# Mutating a minibinder against heparan-sulfate 6-O-sulfotransferase

The target is heparan-sulfate 6-O-sulfotransferase.

Target sequence: MLNFFFSSSCRKFYYITLLRDPVSRYLSEWRHVQRGATWKTSLHMCDGRTPTPEELPSCYEGTDWSGCTLQEFMDCPYNLANNRQVRMLADLSLVGCYNMSFIPENKRAQILLESAKKNLRDMAFFGLTEFQRKTQYLFERTFNLKFIRPFMQYNSTRAGGVEVDNNTIRRIEELNDLDMQLYDYAKDLFQQRYQYKRQLERMEQRIKNREERLLHRSNEALPKEETEEQGRLPTEDYMSHIIEKW

Starting binder: DDFDDLMEKLIKVLANIFGISEKELKELEKKYGITIEVKDNVQGMKDGEVLDVKDIKGTKKAKKILQAELDFLFQEFLKEDLPFLIIKIKIN

The predicted pose of the binder on its target:
């Protein structure tokens, strides 16, 4: 009979995401779709089946939606870009998957939003695209490691550089009402987590400084000779250290 | 398709950084029981599955591989202005 030690070697799955401002994210998705992105590898599997064409109608004919205008993109009521972040993070089985008649629409929206919030809270890590330096910091503190390449070398978090009028922005906000609420929740949770890690870092630095002062007092009772050489760091590039160990 | 290209680019970049072949990199990932998948949903996510560094088997190398993979994916997401990204990490 197998014991729990053997069963504890079962595979585990951890989820990580980056969230975006819903307007910027929607416009970014439009720009990618306009250039032919289809996201075809998504099977939309829910409760052991894929949706029927009636449950998940297409917004376009042919192989992709290349060349679509923003107005055409906004006008498709079946567009998966609508509230994508909530739909990606929610447990769709709670609302009958893609069956829009399973429960009333307002109840469906409430359940999806609360499920997405719960799953975001339970993820191994999430970051916010609009807060790159804080996201980098939080990631590094969460995993106790440093990025190989600094985020600040990559800066395309704007709404794809697209200027849209205020009426269009309001329409996009309406199409993404659940994502707007999720992002507000995410910002608050993210700020709390960021501030907590910053507080821990400040405490660690104070403890380190106190230990250094105590070490200096201990050294006052002994001849000072050659302790400085022990504190030297390698002058080699961090990437060279990684490559050398392989 | 769009995510498949991302994962192919990931493997090439990491193999170059570590100075090994793509085949050798994939064999190291298999050896350490860590794989990464790009997703567009969390269906099947179980409650309370938060990554604990103690769940990562073996060596400092395995953690460095995971670190480099996540760094690349985050940087590419920002560089290419991608509209969404979910990363699923499998640990044996």
């Amino acid at each position: 009979m197998l014991n729990f030690f053997f069963s504890s070697s079962c595979r585990k799955f951890y989820y990580i995401t980056l969230l975006r401002d819903p307007v910027s994210r929607y416009l970014s998705e439009w720009r990618h779709v306009q250039r032919g992105a289809t996201w075809k590898t998504s099977l939309h599997m829910c409760d052991g089946r894929t949706p029927t064409p009636e449950e998940l109608p297409s917004c376009y004919e042919g192989t992709d939606w290349s060349g679509c205008t923003l107005q055409e993109f906004m006008d498709c009521p079946y567009n998966l870009a609508n509230n994508r972040q909530v739909r990606m993070l929610a447990d769709l089985s709670l609302v009958g998957c893609y069956n829009m008649s399973f429960i009333p629409e307002n109840k469906r929206a409430q359940i999806l939003l609360e499920s997405a919030k719960k799953n975001l809270r339970d993820m191994a890590f999430f970051g916010l695209t609009e807060f790159q330096r804080k996201t980098q910091y939080l990631f590094e503190r969460t995993f106790n490691l440093k990025f190989i390449r600094p985020f600040m070398q990559y800066n395309s978090t704007r709404a794809g550089g697209v200027e849209v009028d205020n009426n269009t922005i309001r329409r996009i906000e309406e199409l993404n009402d659940l994502d707007m609420q999720l992002y507000d929740y995410a910002k608050d949770l993210f700020q709390q987590r960021y501030q907590y890690k910053r507080q821990l870092e400040r405490m660690e630095q104070r403890i380190k400084n106190r230990e250094e002062r105590l070490l200096h007092r201990s050294n006052e009772a002994l001849p000072k000779e050659e302790t400085e050489e022990q504190g030297r760091l390698p002058t080699e590039d961090y990437m060279s250290h990684i490559i050398e160990k392989w | 398709d769009d995510f498949d290209d991302l994962m192919e680019k990931l493997i090439k970049v990491l193999a170059n950084i570590f100075g090994i072949s793509e085949k050798e990199l994939k064999e190291l990932e298999k050896k350490y029981g860590i794989t990464i998948e790009v997703k567009d949903n969390v269906q099947g996510m179980k409650d309370g599955e938060v990554l604990d560094v103690k769940d990562i088997k073996g060596t400092k190398k395995a953690k460095k591989i995971l670190q480099a993979e996540l760094d690349f994916l985050f940087q590419e997401f920002l560089k290419e202005d991608l509209p969404f990204l979910i990363i699923k990490i499998k640990i044996n």

Every structure and binding outcome here comes from a prediction, not a measurement.

## 1. G44D/I89Y

The predicted effect of G44D/I89Y is positive. In a binder loop, Asp44 hydrogen-bonds to target Tyr15, where glycine had no stable contact. In the binder's second strand, Tyr89 keeps isoleucine's backbone pairing and packing with target Tyr14, and its larger side chain also reaches Ile16. Either mutation could be responsible, and both carry forward in the incumbent, the best design so far.

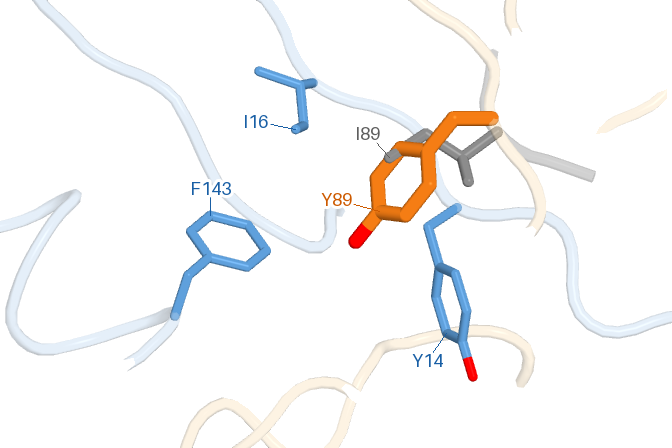
I89Y, with the old side chain gray, the new one orange, and target Tyr14, Ile16 and Phe143 blue. In every panel, a dashed line is a polar contact in that particular model; a bond that most other predictions lack is treated as absent in the text.

## 2. I17V/Q75Y

I17V/Q75Y is predicted to be neutral. In the binder's first helix, Val17 meets target Met239 and Ile243, whereas isoleucine only grazed Ile242. In its third helix, Tyr75 leaves target Arg149, Pro150 and Phe151 for Leu233, Thr235 and Tyr238. The new contacts may simply offset the lost ones, and the incumbent stays.

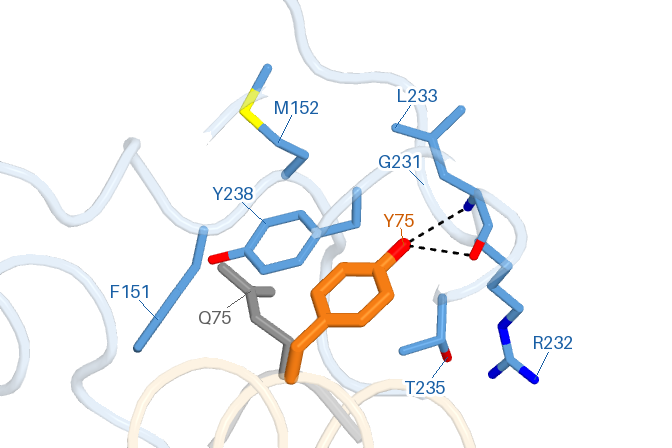
Q75Y with target Phe151, Leu233, Thr235 and Tyr238.

## 3. I56L/F84Y

With I56L/F84Y, predicted affinity is about the same. Both positions lie in binder loops: Leu56 exchanges target Phe143 for Tyr14, while Tyr84 keeps target Arg84 and Met88 but loses Trp39. The added hydroxyl finds no hydrogen-bond partner on the target, and neither mutation is kept.

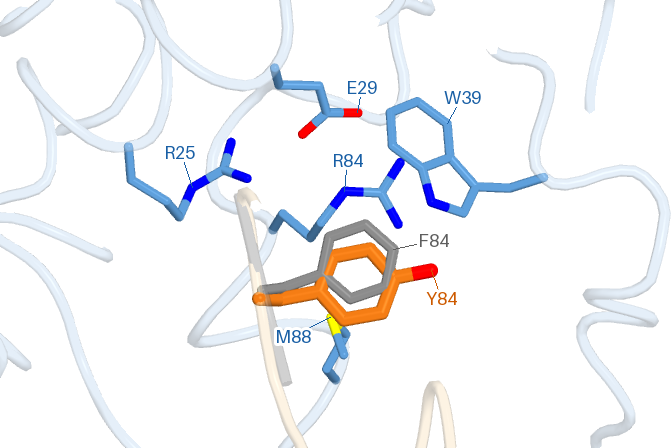
F84Y with target Trp39, Arg84 and Met88.

## 4. V50T/K63R/D71E

V50T/K63R/D71E leaves the modelled interaction essentially unchanged. Binder loop residue 50 loses its packing against target Asp122, and third-helix residue 63 loses a marginal contact with target Leu145. Further along that helix, Glu71 trades aspartate's salt bridge with target Arg149 for a hydrogen bond to the Ile148 backbone. The incumbent stands.

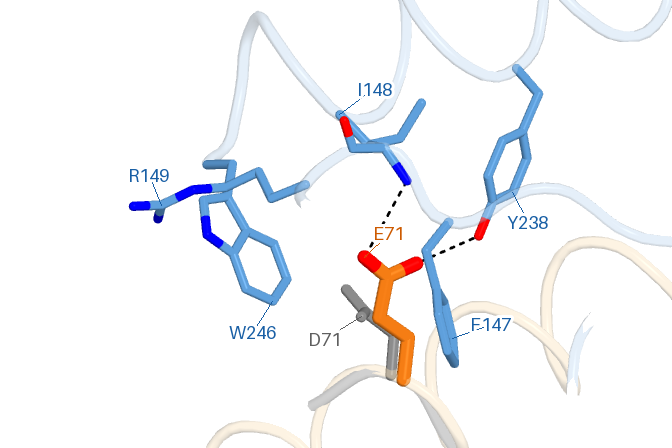
D71E with target Phe147, Ile148 and Arg149.

## 5. F3Y/G48A/D71E

F3Y/G48A/D71E brings a predicted gain. In the binder's first helix, Tyr3 rests against target Trp39, as phenylalanine did. Binder loop residue Ala48 sets a methyl group against target Phe13 and Tyr15, a contact glycine lacked. Binder Glu71 gives up the salt bridge, but its longer side chain packs against target Ile148 as well as Phe147 and hydrogen-bonds to the backbone of Ile148 and Arg149.

D71E also appears in a neutral variant, so it cannot be credited alone. All three mutations enter the new incumbent.

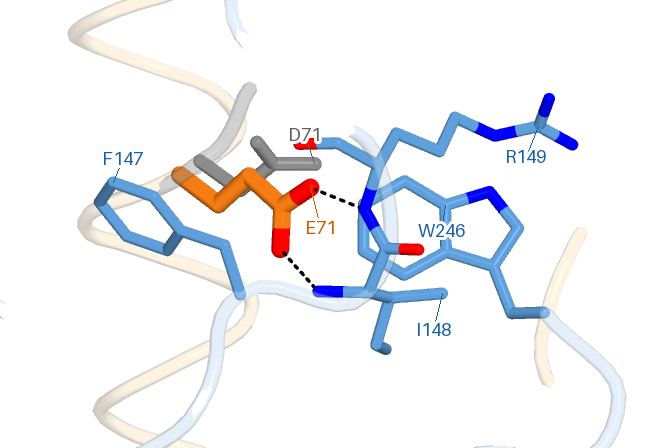
D71E with target Phe147, Ile148, Arg149 and Trp246.

## 6. K63R/E80T

The predicted effect of K63R/E80T, both in the binder's third helix, is neutral. Binder Arg63 again finds no lasting partner. Binder residue 80 hydrogen-bonds to target His32 through its backbone, which threonine preserves, plausibly explaining the tolerance. Neither mutation is adopted.

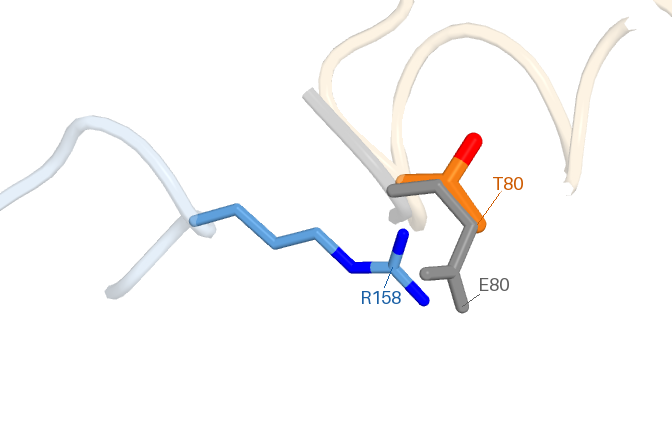
E80T with target Arg158.

## 7. V50T/Q67R/Y89V

Predicted affinity is lower for V50T/Q67R/Y89V. Binder Thr50 only skims target Asp122. In the binder's third helix, Arg67 moves its hydrogen bonding from the backbone of target Lys146 to that of Phe143 and Asn144. Binder Val89 keeps the strand pairing but loses the ring's packing against target Tyr14 and Ile16. Since V50T was tolerated in variant 4, the other mutations are likelier causes. The incumbent stays.

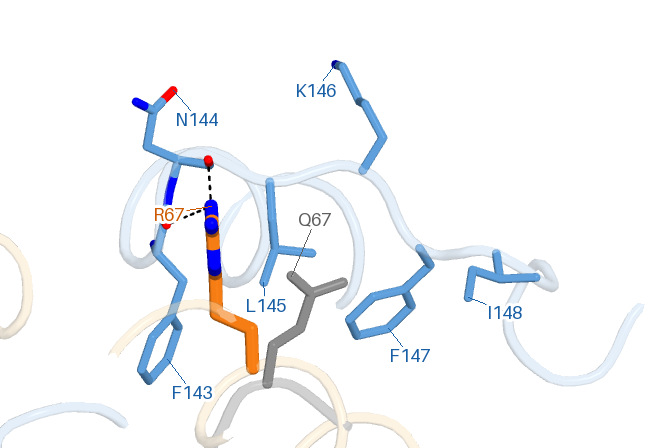
Q67R with target Phe143, Asn144, Leu145 and Lys146.

## 8. K79Y/P83E

K79Y/P83E is predicted to be deleterious. In the binder's third helix, Tyr79 lies against target Tyr154, as lysine did. In the following loop, Glu83 retains proline's contacts with target Glu29, His32 and Trp39 but loses a backbone hydrogen bond to Arg25. Loosening this loop and placing an acid beside target Glu29 could both be costly. The variant is dropped.

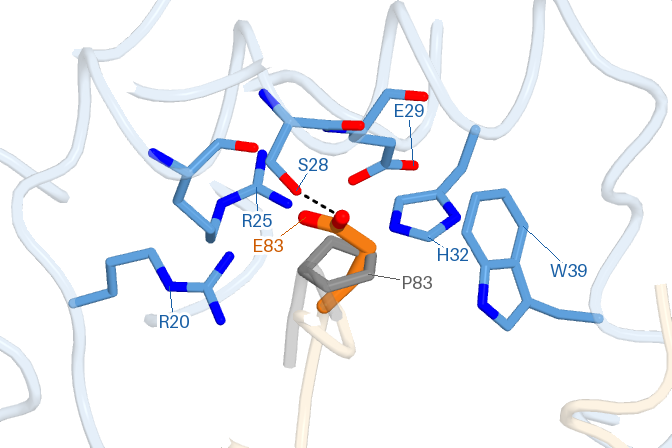
P83E with target Arg25, Glu29, His32 and Trp39.

## 9. L82P/Y89V

L82P/Y89V produces a large predicted loss. Binder loop residue 82 loses its backbone hydrogen bond to target Arg20 and merely brushes His32. Proline restricts backbone geometry and has no amide hydrogen, so it may fit poorly in a loop that binds through its main chain. Binder Val89 again sheds the packing against target Tyr14 and Ile16, so both mutations may contribute. Neither is kept.

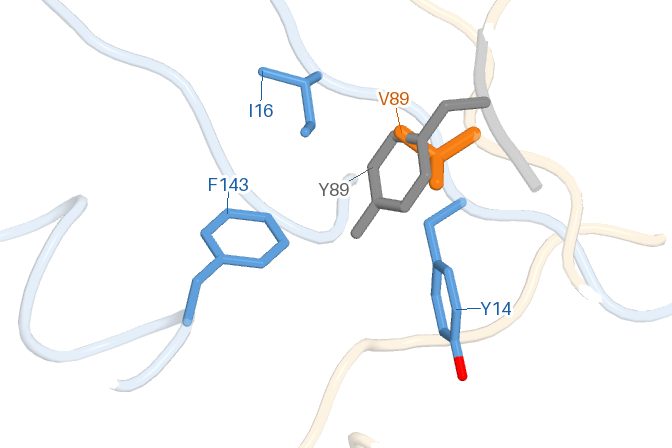
Y89V with target Tyr14, Ile16 and Phe143.

## 10. F18Y/I20K

The modelled interaction gets weaker with F18Y/I20K. Phe18, in the binder's first helix, lies against target Ile242 and Ile243, but tyrosine holds neither, perhaps because its hydroxyl suits that nonpolar surface poorly. Binder loop residue 20 has no stable target contact before or after, so any effect of lysine is probably indirect. The incumbent remains.

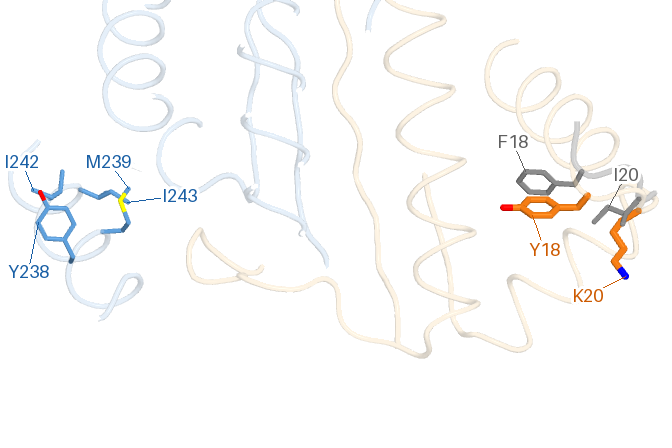
F18Y/I20K with target Tyr238, Met239, Ile242 and Ile243.

## 11. D47Y/L78V

D47Y/L78V gives no clear predicted gain or loss. Binder loop residue 47 loses contact with target Phe13. In the binder's third helix, the shorter Val78 only grazes target Thr129 and Gln132, where leucine packed against Gln132, Phe151 and Tyr154. A new salt bridge from binder Lys46 to target Asp91 may compensate. The variant is set aside.

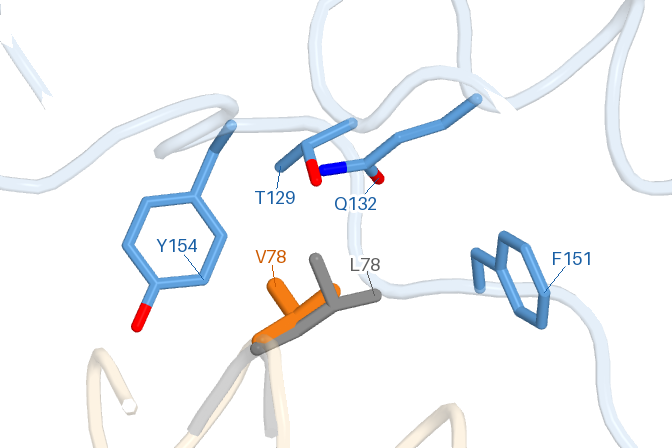
L78V with target Thr129, Gln132, Phe151 and Tyr154.

## 12. L51E/K63R/Y89V

For L51E/K63R/Y89V, the predicted effect is negative. Binder loop residue 51 exchanges nonpolar packing against target Ala124 and Phe143 for a salt bridge with Lys12, while binder Arg63 stays unengaged. Binder Val89 once more loses the packing against target Tyr14 and Ile16. Variants 7, 9 and 12 share this change and a predicted loss, suggesting that the ring matters, though none isolates it. The incumbent holds.

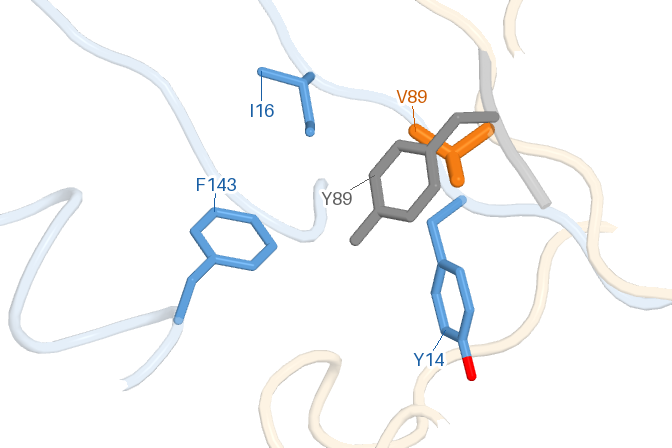
Y89V alongside target Tyr14, Ile16 and Phe143.

## 13. M45K/F77Q

M45K/F77Q results in a predicted loss. Binder loop residue Met45 fits against target Tyr15, Asn119, Asp122 and Met123. Lysine hydrogen-bonds to target Asn119, but loses Asp122 and Met123 and brings a positive charge near Lys118. In the binder's third helix, Gln77 keeps target Leu18 but lacks phenylalanine's contacts with Arg20 and Thr129. Either polar replacement could be costly, and neither is kept.

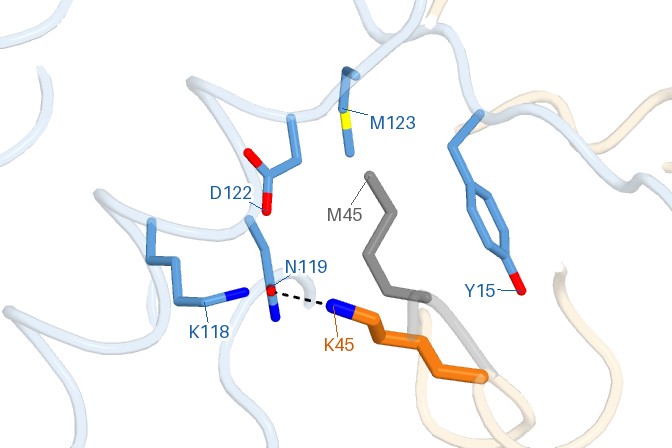
M45K with target Tyr15, Lys118, Asn119, Asp122 and Met123.

## 14. D44M/V50Y

With D44M/V50Y, predicted affinity is lower. Binder Met44 lies against target Asp91, giving up aspartate's packing with Phe13 and Tyr15 and its hydrogen bond to Tyr15. Binder Tyr50 loses target Asp122. That contact also vanishes in the neutral variant 4, so the change at 44 or the bulk of tyrosine seems a likelier cause. The incumbent stays.

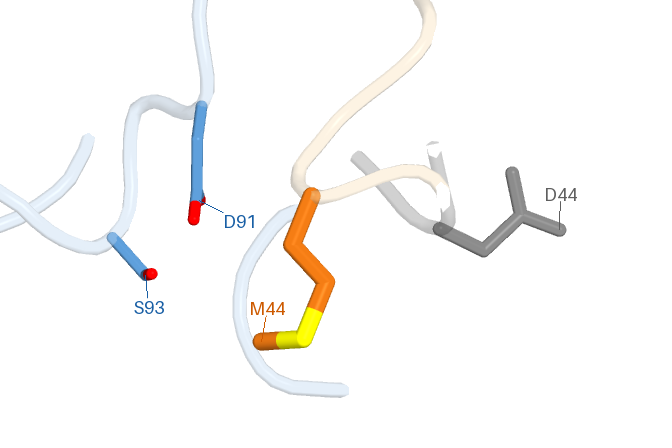
D44M with target Asp91 and Ser93, the old binder superimposed on the new pose.

## 15. F74M/E80N

F74M/E80N is predicted to be neutral. In the binder's third helix, Met74 keeps target Leu18, Phe139, Phe147 and Phe151 while losing Ile16 and Phe125. A flexible nonpolar chain apparently fills this hydrophobic pocket adequately. Binder Asn80 preserves the backbone hydrogen bond to target His32, as threonine did. The incumbent is unchanged.

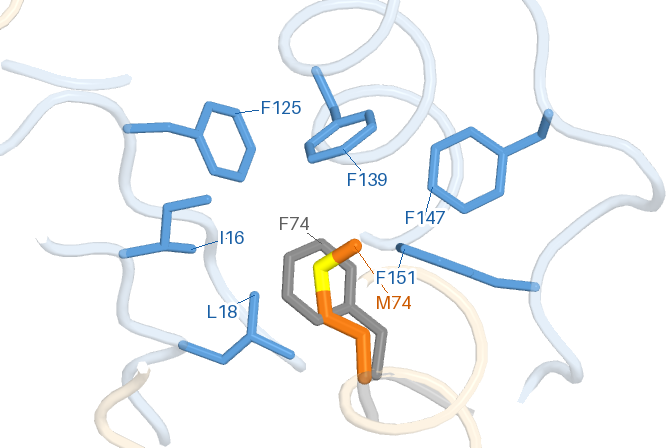
F74M with target Ile16, Leu18, Phe125, Phe139, Phe147 and Phe151.

## 16. A48D/L70A/K88Y

The modelled interaction gets much weaker with A48D/L70A/K88Y. Binder Asp48 replaces packing against target Tyr15 with a hydrogen bond and puts a charge beside Phe13. In the binder's third helix, Ala70 keeps target Phe139 but no longer reaches Ile16. Binder strand residue Tyr88 contacts target Phe13 and Tyr15, as lysine did. A hydrophobic gap and a partly buried charge are both plausible causes. The variant is discarded.

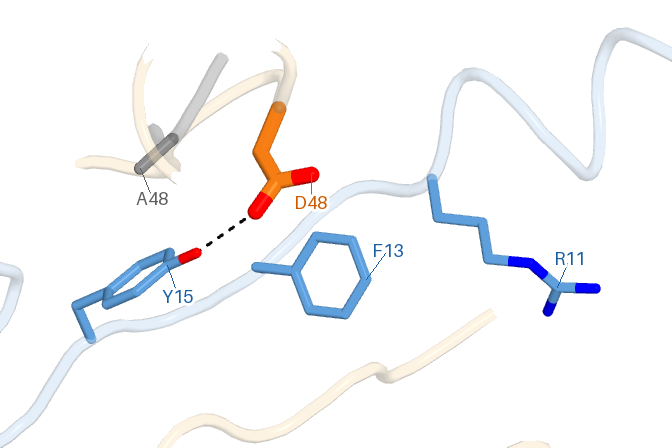
A48D with target Arg11, Phe13 and Tyr15, the old binder superimposed on the new pose.

## 17. D55L/E71D

D55L/E71D leaves predicted affinity about level. Binder loop residue 55, previously unengaged, now touches target Asn144. Binder Asp71 regains the salt bridge with target Arg149 but gives up glutamate's packing against Phe147 and Ile148 and its hydrogen bonds to the target backbone. Either acid may serve, unless Leu55 masks a cost. Neither mutation is carried forward.

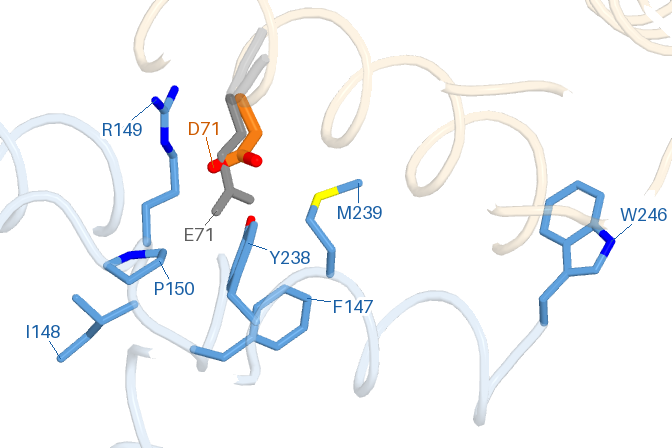
E71D with target Phe147, Ile148 and Arg149.

## What the predictions favor

The best design is variant 5, which carries F3Y/G44D/G48A/D71E/I89Y. It shows a large predicted gain over the start, and its interface is modelled with confidence.

Final binder: DDYDDLMEKLIKVLANIFGISEKELKELEKKYGITIEVKDNVQDMKDAEVLDVKDIKGTKKAKKILQAELEFLFQEFLKEDLPFLIIKYKIN

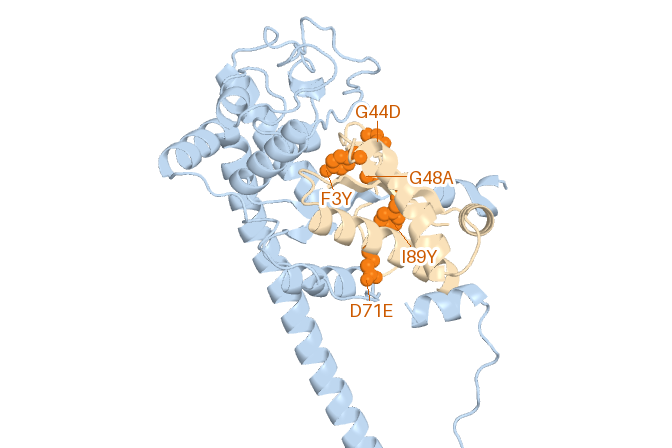
The final complex, with the target pale blue, the binder pale orange and the side chains that differ from the start as orange spheres.

The predictions favor a binder whose strand, at residues 85 to 89, pairs with target Tyr14, Ile16 and Leu18, with a large aromatic side chain at binder position 89. Beside target Phe13 and Tyr15, they favor a hydrogen-bond acceptor at binder position 44 and a small nonpolar residue at 48. These preferences are inferred from mutations made in combination.

The target's hydrophobic surfaces appear to want sizeable nonpolar side chains at binder positions 18, 45, 51, 70, 74 and 77, with either phenylalanine or methionine at 74. An acid suits binder position 71, near target Arg149. Binder residues 80 to 83 form backbone hydrogen bonds to the target, and although 80 tolerates other side chains, Leu82 and Pro83 are best retained.

In the binder, the predictions argue against proline at 82, shrinking 70 or 89, adding polarity at 18 or 77, and placing a charge at 45, 48, 51 or 83, even where it offers a new hydrogen bond or salt bridge.